Side-chain replacements in a minibinder for a Stappiaceae sulfotransferase family protein

The starting design was a 77-residue minibinder, modelled against a sulfotransferase family protein from Stappiaceae, or possibly one domain of it. All structures and binding outcomes described here were computed, and none was measured.

Target sequence: MYRIWDSLRDVDAFHEPKPKFHKVMRSAQTNPEWARDFLRWEKFPAMLRSRAKAYVETSHLFCKAFIEPALQFGLRPSFITLRRDPRAIATSHLMLRTIPGRTWGGLAYCLSPQDDVFLSAQDWEQLSDYQLCYWYALEIQKRQAAYEELLPQKGLKNFSIRTGELNDIDRVVEMIEELTEGAITPDTKRLSRAVGQLYNHRKGRGAQVPDVEFDREEAELEKRLTATEKAIAL

Starting binder sequence: MKSVFEEAVRYFELKVRSSKLSEEEQDKLVDALLDAMESDDPEKELEKIIKKYNKATGKDFKPEDAGPVFFIFTISF

Co-folded model of the target and the binder:
Amino acid sequence: MYRIWDSLRDVDAFHEPKPKFHKVMRSAQTNPEWARDFLRWEKFPAMLRSRAKAYVETSHLFCKAFIEPALQFGLRPSFITLRRDPRAIATSHLMLRTIPGRTWGGLAYCLSPQDDVFLSAQDWEQLSDYQLCYWYALEIQKRQAAYEELLPQKGLKNFSIRTGELNDIDRVVEMIEELTEGAITPDTKRLSRAVGQLYNHRKGRGAQVPDVEFDREEAELEKRLTATEKAIAL
Amino acid sequence: MKSVFEEAVRYFELKVRSSKLSEEEQDKLVDALLDAMESDDPEKELEKIIKKYNKATGKDFKPEDAGPVFFIFTISF
Repeated sequence: MYRIWDSLRDVDAFHEPKPKFHKVMRSAQTNPEWARDFLRWEKFPAMLRSRAKAYVETSHLFCKAFIEPALQFGLRPSFITLRRDPRAIATSHLMLRTIPGRTWGGLAYCLSPQDDVFLSAQDWEQLSDYQLCYWYALEIQKRQAAYEELLPQKGLKNFSIRTGELNDIDRVVEMIEELTEGAITPDTKRLSRAVGQLYNHRKGRGAQVPDVEFDREEAELEKRLTATEKAIAL
Repeated sequence: MKSVFEEAVRYFELKVRSSKLSEEEQDKLVDALLDAMESDDPEKELEKIIKKYNKATGKDFKPEDAGPVFFIFTISF
């Protein structure tokens, strides 16, 4: 995703730039005013230094306490809902050791089962590392679905795309043109190179499989899940 | 296609909201921006509002300093 947008003229694209959301995300789960203060005093001033026509940030943290206060301040973003198979998401976090609620990286970058979440997990401290990662993948899917319903009601664009579609030039061009209202015209040759590099990098990463009984661990987790009364208020 | 003027208004609204001005002062400037959009000379009214902002904040913002029209974020994993 980042490399696609970084290939474009008149676009400033970033993956997790300074000031970084992960410095605040954990604290913002219990103190929502910290998300508001971070946006007002640190994040927005940094974003507003851009002179490009489009500012793009490919952080997965924005939906974890920052969308709501950002809209309240008057930011009117467009969104890319990036979808992936939940087993693949969970496997990636397991291999990176970003275990939700358990490791330092998991606490800094992921939601925890004890946060304000859509999916409650009974006795979550007893779950395996994989089961916590799979829970998080399901929680993100619930959150993506909730925003996909609510963002259009606020007049905000939300383009849904799968990780497997990022190698489809026509699909990528559709995304860019829709989200920029045709104001950004991709150079097809430069975009094809960025897509080709992304495809080769992803192909190499897909070769590792952890020693996990996926069907069993996923089924045992799903028995412990209960939908909460959480609602997103935009 | 959005006009250059509408782009500048959206950018400047966010600039006001992320400033050190009080919430009351921010609300007054944002209300003035909305009124400027409906005025007989919107560009002239925008210049007046920017001048007020610069005086109150000590900044030297100009309409040509307006940055992004599009802010794009992922909802990902």

The binder's C-terminal strand ran between two target strands, making backbone hydrogen bonds with the Lys53 to Glu57 stretch on one side and Ser78 to Leu82 on the other. Binder Phe70, Phe71, Ile72, Phe73 and Ile75 set their side chains against largely nonpolar surfaces, and its terminal Phe77 reached target Leu82, Arg84, Ile89 and Thr163. The binder's first helix rested on target Trp41, Phe44, Leu48, Phe73 and Leu75.

Variant 1. D65Q, P68I and T74Y were made together. Binder Asp65 had a backbone hydrogen bond to target Arg51, and Pro68 lay against target Ser50, Ala54 and Tyr55. Binder Thr74 paired with target Glu57, touched Thr58 and Ile80, and bonded to the Ser59 backbone. The calculation rated the variant about level with the start, which remained the working design. Ile68 gained a backbone bond to target Ala52, but Gln65 only grazed Arg51, and Tyr74 traded its hydrogen bonds for packing that extended to target Met1. Gains and losses may have cancelled.

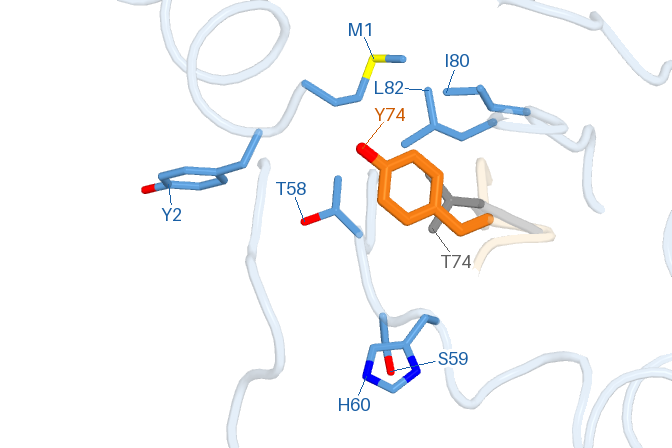
T74Y near target Met1, Thr58, Ser59 and Ile80, with the old side chain gray, the new one orange and target residues blue. The close-ups each come from a single predicted structure, whose polar contacts are dashed; the text follows the consensus of the predictions, so the two can differ.

Variant 2. E13F replaced a glutamate in the binder's first helix that had no steady target contact. The variant outperformed the start in silico and became the working design. Phe13 settled on target Leu48 and the pose shifted: binder Tyr11 left Leu48, binder Leu14 moved from target Phe44 to Arg51, and binder Glu6 formed a salt bridge with target Arg76. A nonpolar ring probably suited the leucine better than a carboxylate, though the rearrangement may also have contributed.

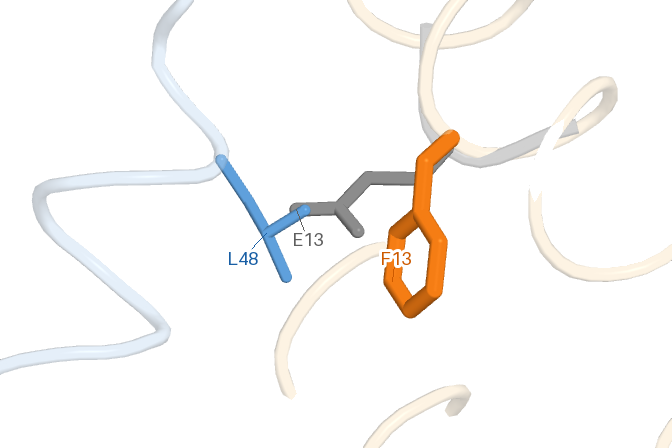
E13F beside target Leu48, with the old binder laid onto the new pose.

Variant 3. This variant combined E38Y, F70R and T74Q. In the working design, Glu38 of the binder's second helix formed salt bridges with target Arg36 and Arg40. Binder Phe70 lay on target Lys53, Ala54, Thr180, Glu181 and Ala183, and Thr74 sat by target Thr58 and Ile80. The result was a far poorer predicted binder and was dropped. Tyr38 held no steady contact, Arg70 gained a salt bridge to Glu181 but packed less widely, and Gln74 exchanged Ile80 for Leu82. Losing the acid at 38 was a plausible cause, but was not isolated here.

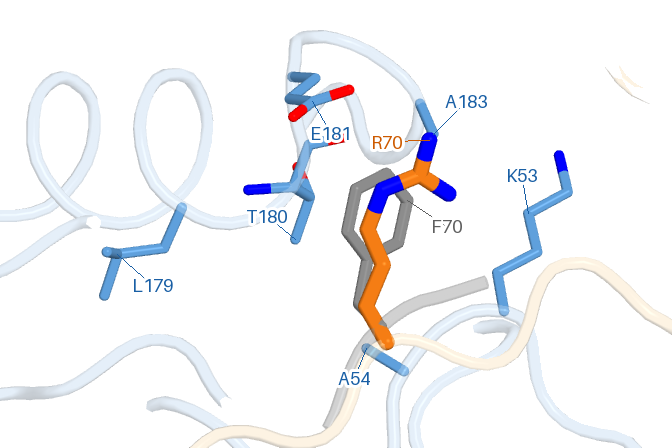
F70R among target Lys53, Ala54, Thr180, Glu181 and Ala183.

Variant 4. E38R, T74R and F77Y changed the binder's salt-bridging Glu38, its strand residue Thr74, and Phe77, which touched target Leu82, Arg84, Ile89 and Thr163. The calculation strongly disfavored the set, and it was not kept. Arg38 merely brushed target Phe73, and Arg74 lost the backbone pairing with target Glu57. Tyr77 gained a hydrogen bond to Thr163. Placing a positive charge near target Arg36 and Arg40 probably outweighed any benefit from that bond.

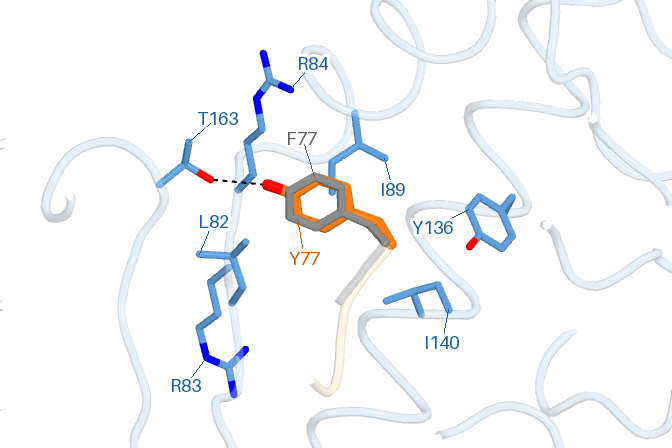
F77Y near target Leu82, Arg84, Ile89, Ile140 and Thr163.

Variant 5. The replacements were L34F, I72L and I75L. Binder Leu34 touched target Arg40, Phe44, Pro45, Leu48 and Phe73. Binder Ile72 contacted target Trp5, Val56, Ile80 and Leu179, while Ile75 contacted target Cys63, Ile67, Phe79, Gln144 and Tyr147. The variant ranked worse and was set aside. Phe34 had no steady partner, Leu72 lost Ile80, and Leu75 lost Cys63 and Ile67, although both leucines kept their backbone pairing. Isoleucine, which branches close to the backbone and generally suits strands, may have filled these sites better, but no single cause could be assigned.

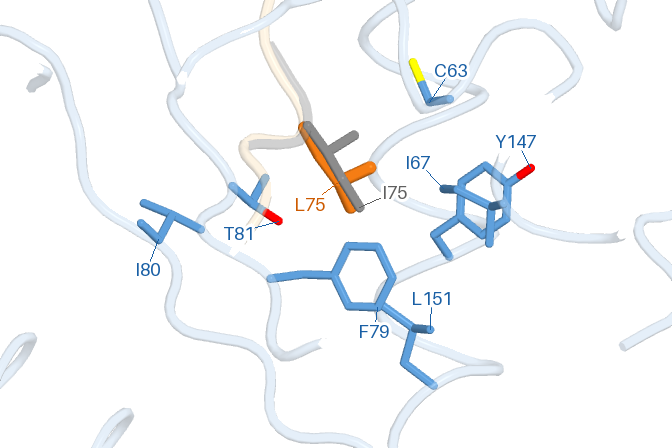
I75L among target Cys63, Ile67, Phe79, Thr81 and Tyr147.

Variant 6. E6D shortened the binder side chain that paired with target Arg76, and L34F enlarged the leucine lying across target Arg40, Phe44, Pro45, Leu48 and Phe73. Together they underperformed in silico, so the working design stood. Asp6 lost Arg76 and barely reached target Gly74. Phe34 retained only Phe44 and Leu48, and binder Met37 came away from target Phe73 and Gly74. Either the shorter acid or the bulkier ring could have loosened the helices' fit.

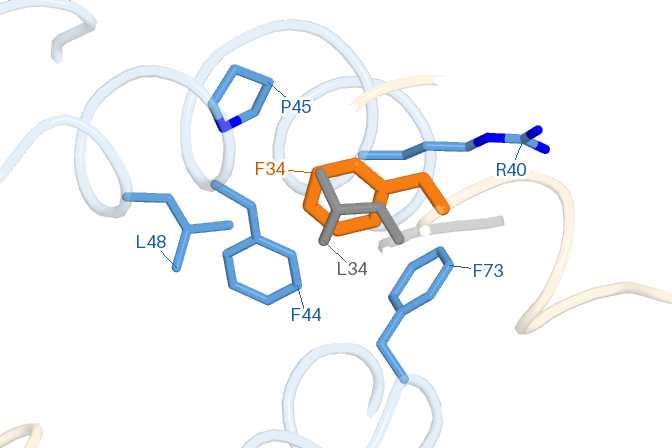
L34F beside target Arg40, Phe44, Pro45, Leu48 and Phe73.

Variant 7. M37G removed a binder side chain resting on target Phe73 and Gly74, while F70Y added a hydroxyl to the ring next to target Thr180 and Glu181. The pair was expected to hurt binding and was not carried forward. Tyr70 kept its packing and added hydrogen bonds to Glu181 and the Thr180 backbone. Gly37 made little contact, and binder Glu38 lost its salt bridge to target Arg40. Glycine, which offers no side chain and tends to destabilize helices, was the likelier liability.

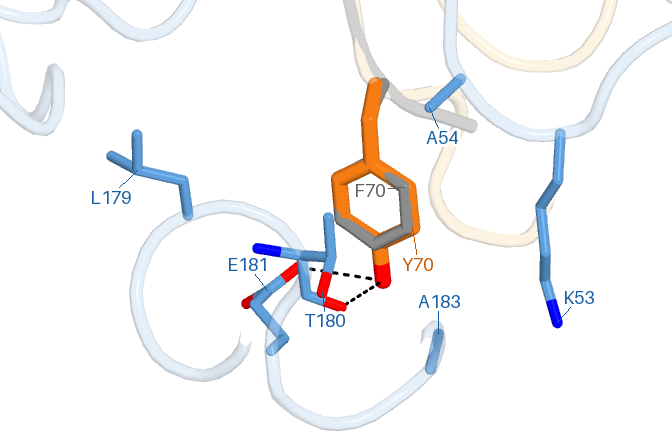
F70Y with target Lys53, Ala54, Thr180, Glu181 and Ala183.

Variant 8. F70Y, at the same site by target Thr180 and Glu181, was combined with M1S and K28A. Neither binder Met1 nor Lys28 had a steady target contact. The calculation favored this variant, and all three replacements entered the working design. Ser1 and Ala28 stayed clear of the target, while Tyr70 again added hydrogen bonds without giving up packing. That made the tyrosine the most direct explanation, though indirect effects of the other two could not be excluded.

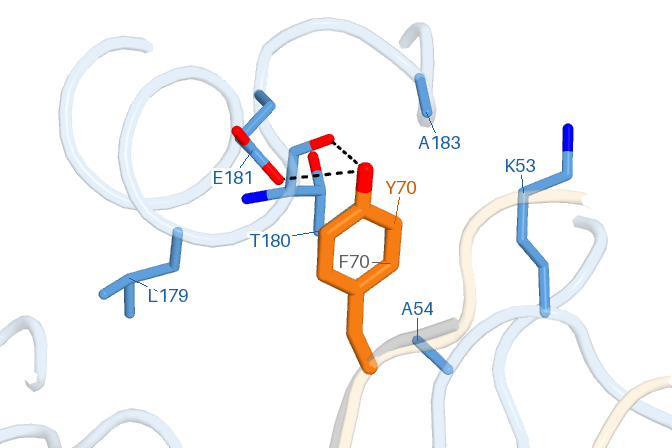
F70Y near target Lys53, Ala54, Leu179, Thr180 and Glu181.

Variant 9. F71V shrank a binder strand residue that touched target Met47, Tyr55, Leu75 and Pro77. It gave a poorer predicted binder and was discarded. Val71 kept its backbone pairing with target Ser78, but its side chain reached only Pro77. Valine was apparently too small for this hydrophobic pocket, however well it suits a strand.

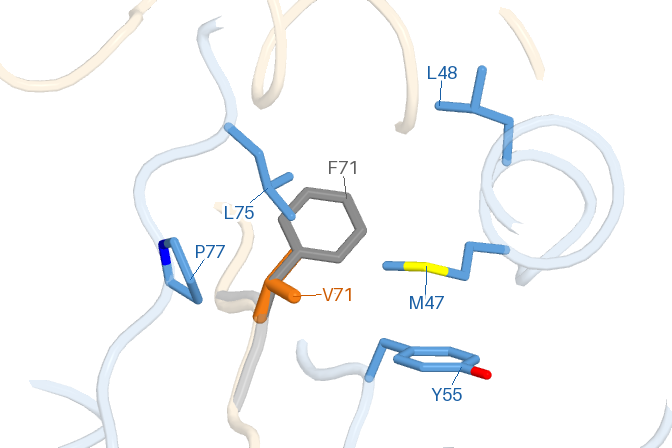
F71V among target Met47, Tyr55, Leu75 and Pro77.

Variant 10. F13Y put a hydroxyl on the binder ring that rested on target Leu48. The variant ranked far worse, and Phe13 was retained. Tyr13 still touched Leu48 and gained a hydrogen bond to the target Ala52 backbone. Elsewhere, binder Asp27 lost its salt bridge to target Arg49, and binder Met37 and Phe73 lost some packing. Accommodating the hydroxyl may have disturbed the pose, but the contacts did not fully explain so large a drop.

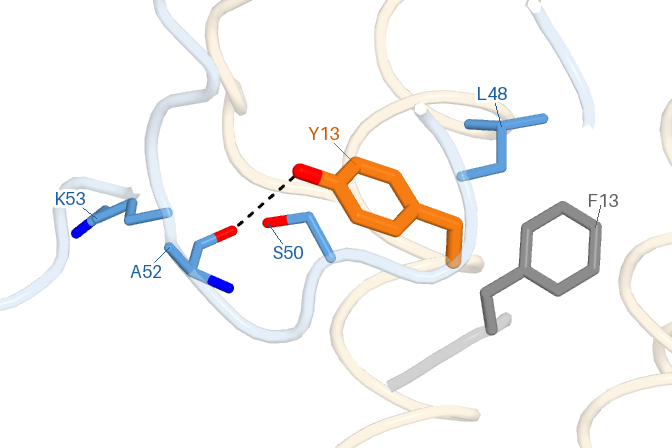
F13Y near target Leu48, Ser50, Ala52 and Lys53.

Variant 11. E6K reversed the charge of binder Glu6, which in this working design lay against target Arg76. It was disfavored by the calculation and not adopted. Lys6 made only glancing contact with target Gly74 and Arg76, as might be expected of a positive side chain facing an arginine.

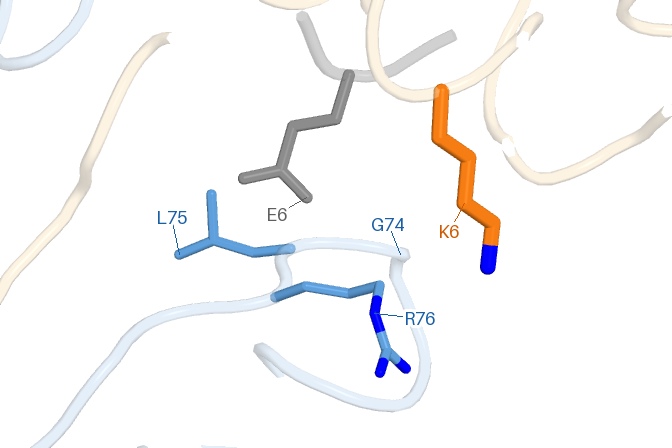
E6K beside target Gly74, Leu75 and Arg76.

Variant 12. E38K reversed the binder charge that paired with target Arg36 and Arg40, at a position also touching target Phe73. The variant underperformed badly in silico, and Glu38 stayed. Lys38 had no steady contact, binder Asp31 and Leu34 lost target Arg40, and binder Asp27 lost target Arg49. This single replacement suggested that the acid anchored the second helix to a basic patch, consistent with variants 3 and 4.

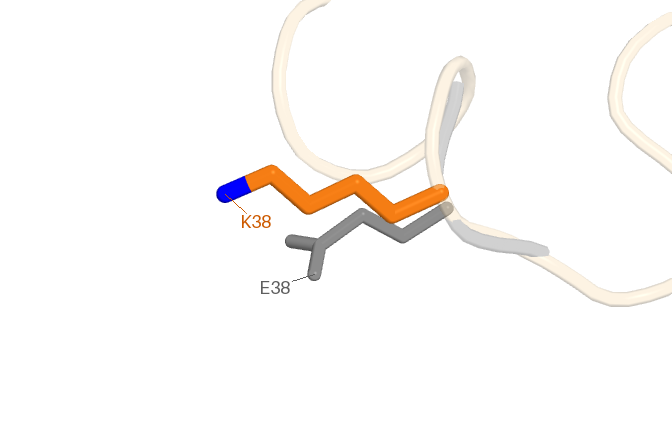
E38K, with the old binder laid onto the new pose and no target residue close enough to be drawn.

Variant 13. E6I, M37W and I72H were applied together. Binder Glu6 had touched target Arg76, Met37 had touched target Phe73 and Gly74, and Ile72 had sat among target Trp5, Val56, Ile80 and Leu179. The combination was expected to hurt binding greatly and was dropped. Ile6 moved to target Leu75, Trp37 kept its neighbors and bonded to the target Phe73 backbone, and His72 lost Ile80. A polar ring in that nonpolar site was one likely cost, and leaving Arg76 another.

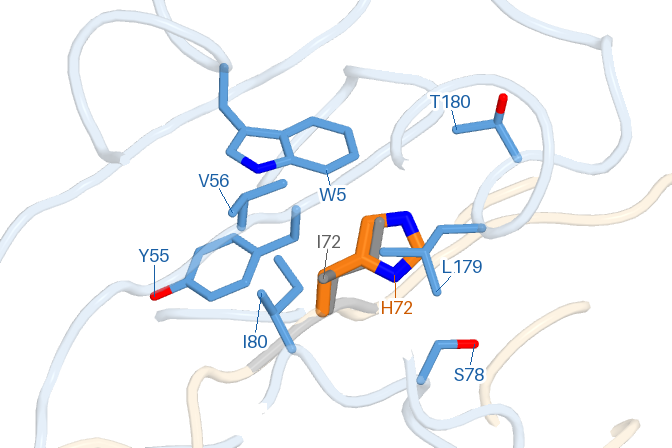
I72H among target Trp5, Val56, Ile80 and Leu179.

Variant 14. F73Y altered the binder ring lying against target Met47, Glu57, Phe62, Pro77 and Phe79. The ranking was essentially unchanged, and the working design kept phenylalanine. Tyr73 preserved the backbone pairing and most of the packing, exchanging target Pro77 for Phe21. The site seemed to tolerate a hydroxyl without rewarding it.

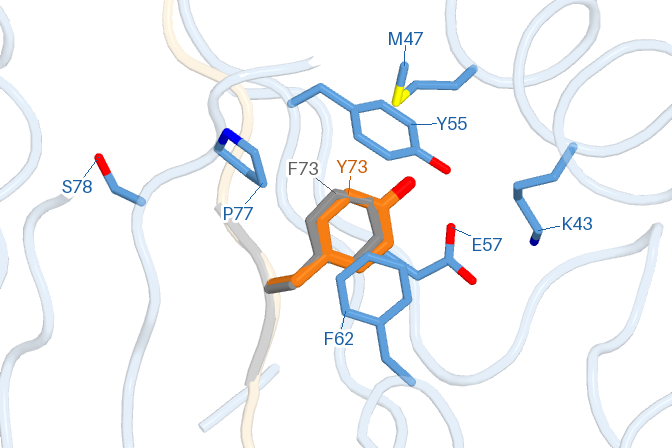
F73Y near target Met47, Glu57, Phe62 and Pro77.

Variant 15. E6Q neutralized the binder residue beside target Arg76, and F77Y modified the terminal ring by target Leu82, Arg84, Ile89 and Thr163. This was a better predicted binder, and it became the working design. Gln6 stayed on Arg76 and hydrogen-bonded to its backbone, while Tyr77 bonded to Thr163. Binder Arg10 gained target Leu48 and Ser50, and Phe13 gained target Pro45, although binder Leu34 lost target Phe44 and Leu48. Both new polar groups found partners, so either or both may have helped.

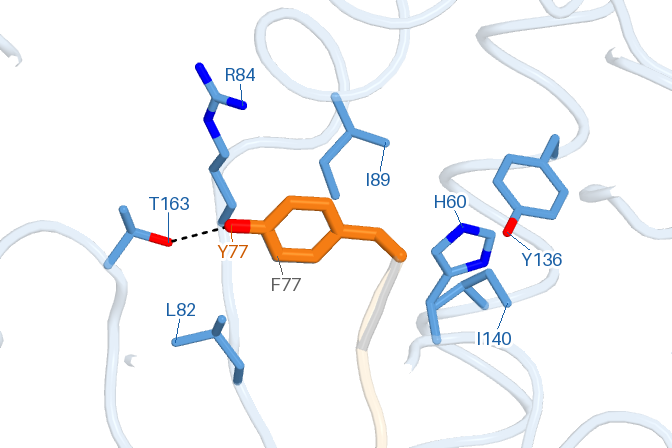
F77Y among target Leu82, Arg84, Ile89 and Thr163.

Variant 16. M37G was made alone, with binder Met37 now resting on target Phe44 and Phe73. The calculation disfavored it by a wide margin, and methionine was kept. Gly37 scarcely touched target Phe73, and binder Phe13 lost target Pro45. Lost hydrophobic packing, perhaps with a less stable helix, was the probable cause, supporting the reading of variant 7.

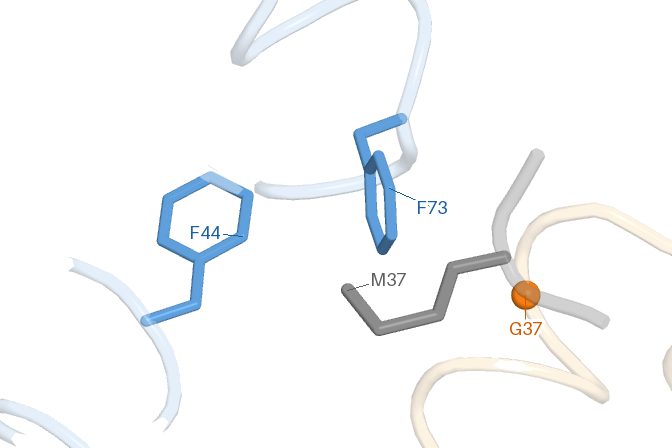
M37G beside target Phe44 and Phe73.

Variant 17. This variant carried F13Y, M37Q and I75Y. Binder Phe13 had contacted target Pro45, Leu48 and Arg49, and Met37 had contacted target Phe44 and Phe73. Binder Ile75 had occupied the pocket by target Cys63, Ile67, Phe79 and Tyr147. The variant ranked worse and was set aside. Tyr13 moved to target Arg51 and Ala52, Gln37 lost Phe44 but bonded to the target Phe73 backbone, and Tyr75 exchanged Phe79 for Arg143. Binder Gln6 and Arg10 also lost hydrogen bonds. Variant 10 made Tyr13 a suspect, without clearing the others.

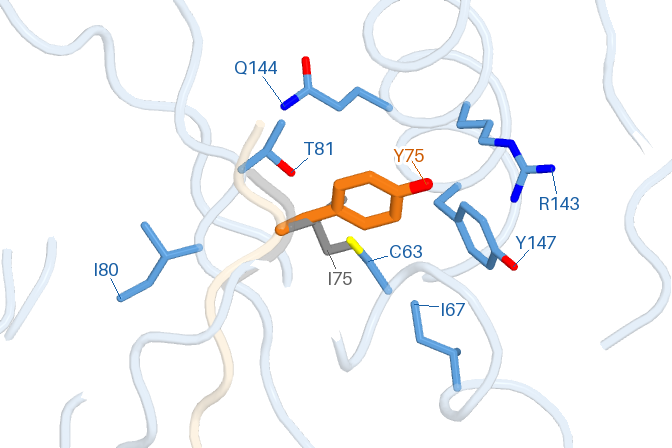
I75Y among target Cys63, Ile67, Arg143, Gln144 and Tyr147.

Variant 18. V9A trimmed a binder residue touching target Leu48, and L34F enlarged one that by now touched only target Arg40. The pair neither outperformed nor underperformed appreciably in silico, and was not adopted. Ala9 lost its contact, while Phe34 spread over target Arg40, Phe44, Pro45 and Leu48, and binder Met37 lost Phe44. These changes may have offset each other. Compared with variants 5 and 6, the fit of Phe34 appeared to depend on its surroundings.

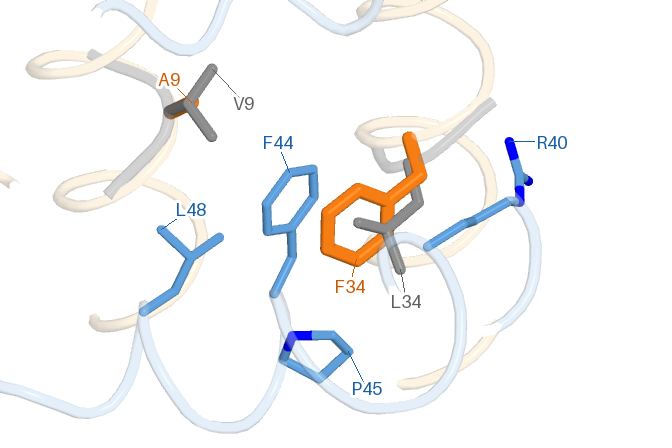
L34F and V9A near target Arg40, Phe44, Pro45 and Leu48.

The best design overall was variant 15, carrying M1S, E6Q, E13F, K28A, F70Y and F77Y. It was a far better predicted binder than the start, and its interface was modelled with confidence.

Final binder sequence: SKSVFQEAVRYFFLKVRSSKLSEEEQDALVDALLDAMESDDPEKELEKIIKKYNKATGKDFKPEDAGPVYFIFTISY

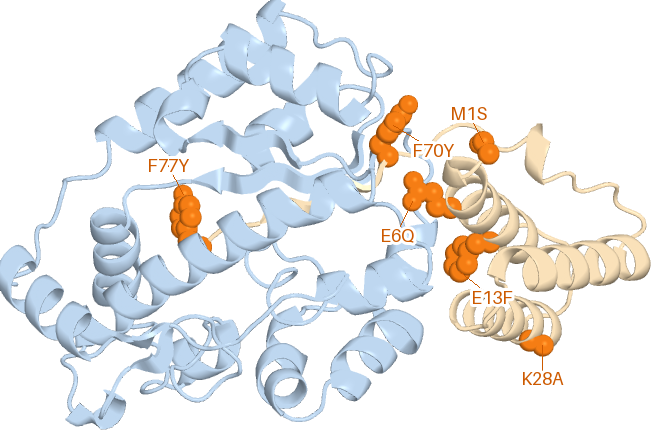
The whole final complex, with the target pale blue, the binder pale orange and side chains that differ from the start as orange spheres.

For this target, the predictions favored a binder strand paired along both edges, with large nonpolar side chains filling the adjoining pockets. That meant phenylalanine rather than valine at binder position 71, and either phenylalanine or tyrosine at 73. Isoleucine at 72 and 75 and threonine at 74 were never bettered, although their alternatives appeared only in combinations. Tyrosines at 70 and 77, whose hydroxyls reached target Thr180, Glu181 and Thr163, belonged to favored variants, but neither was tested alone.

On the binder's helices, the predictions favored Phe13 against target Leu48, Met37 against target Phe44 and Phe73, and above all an acid at 38 facing target Arg36 and Arg40. Glutamine at 6, reaching target Arg76, was also part of the best design. They argued against positive charges at 6 or 38, glycine at 37 and tyrosine at 13, where a new hydrogen bond came with a much poorer predicted fit.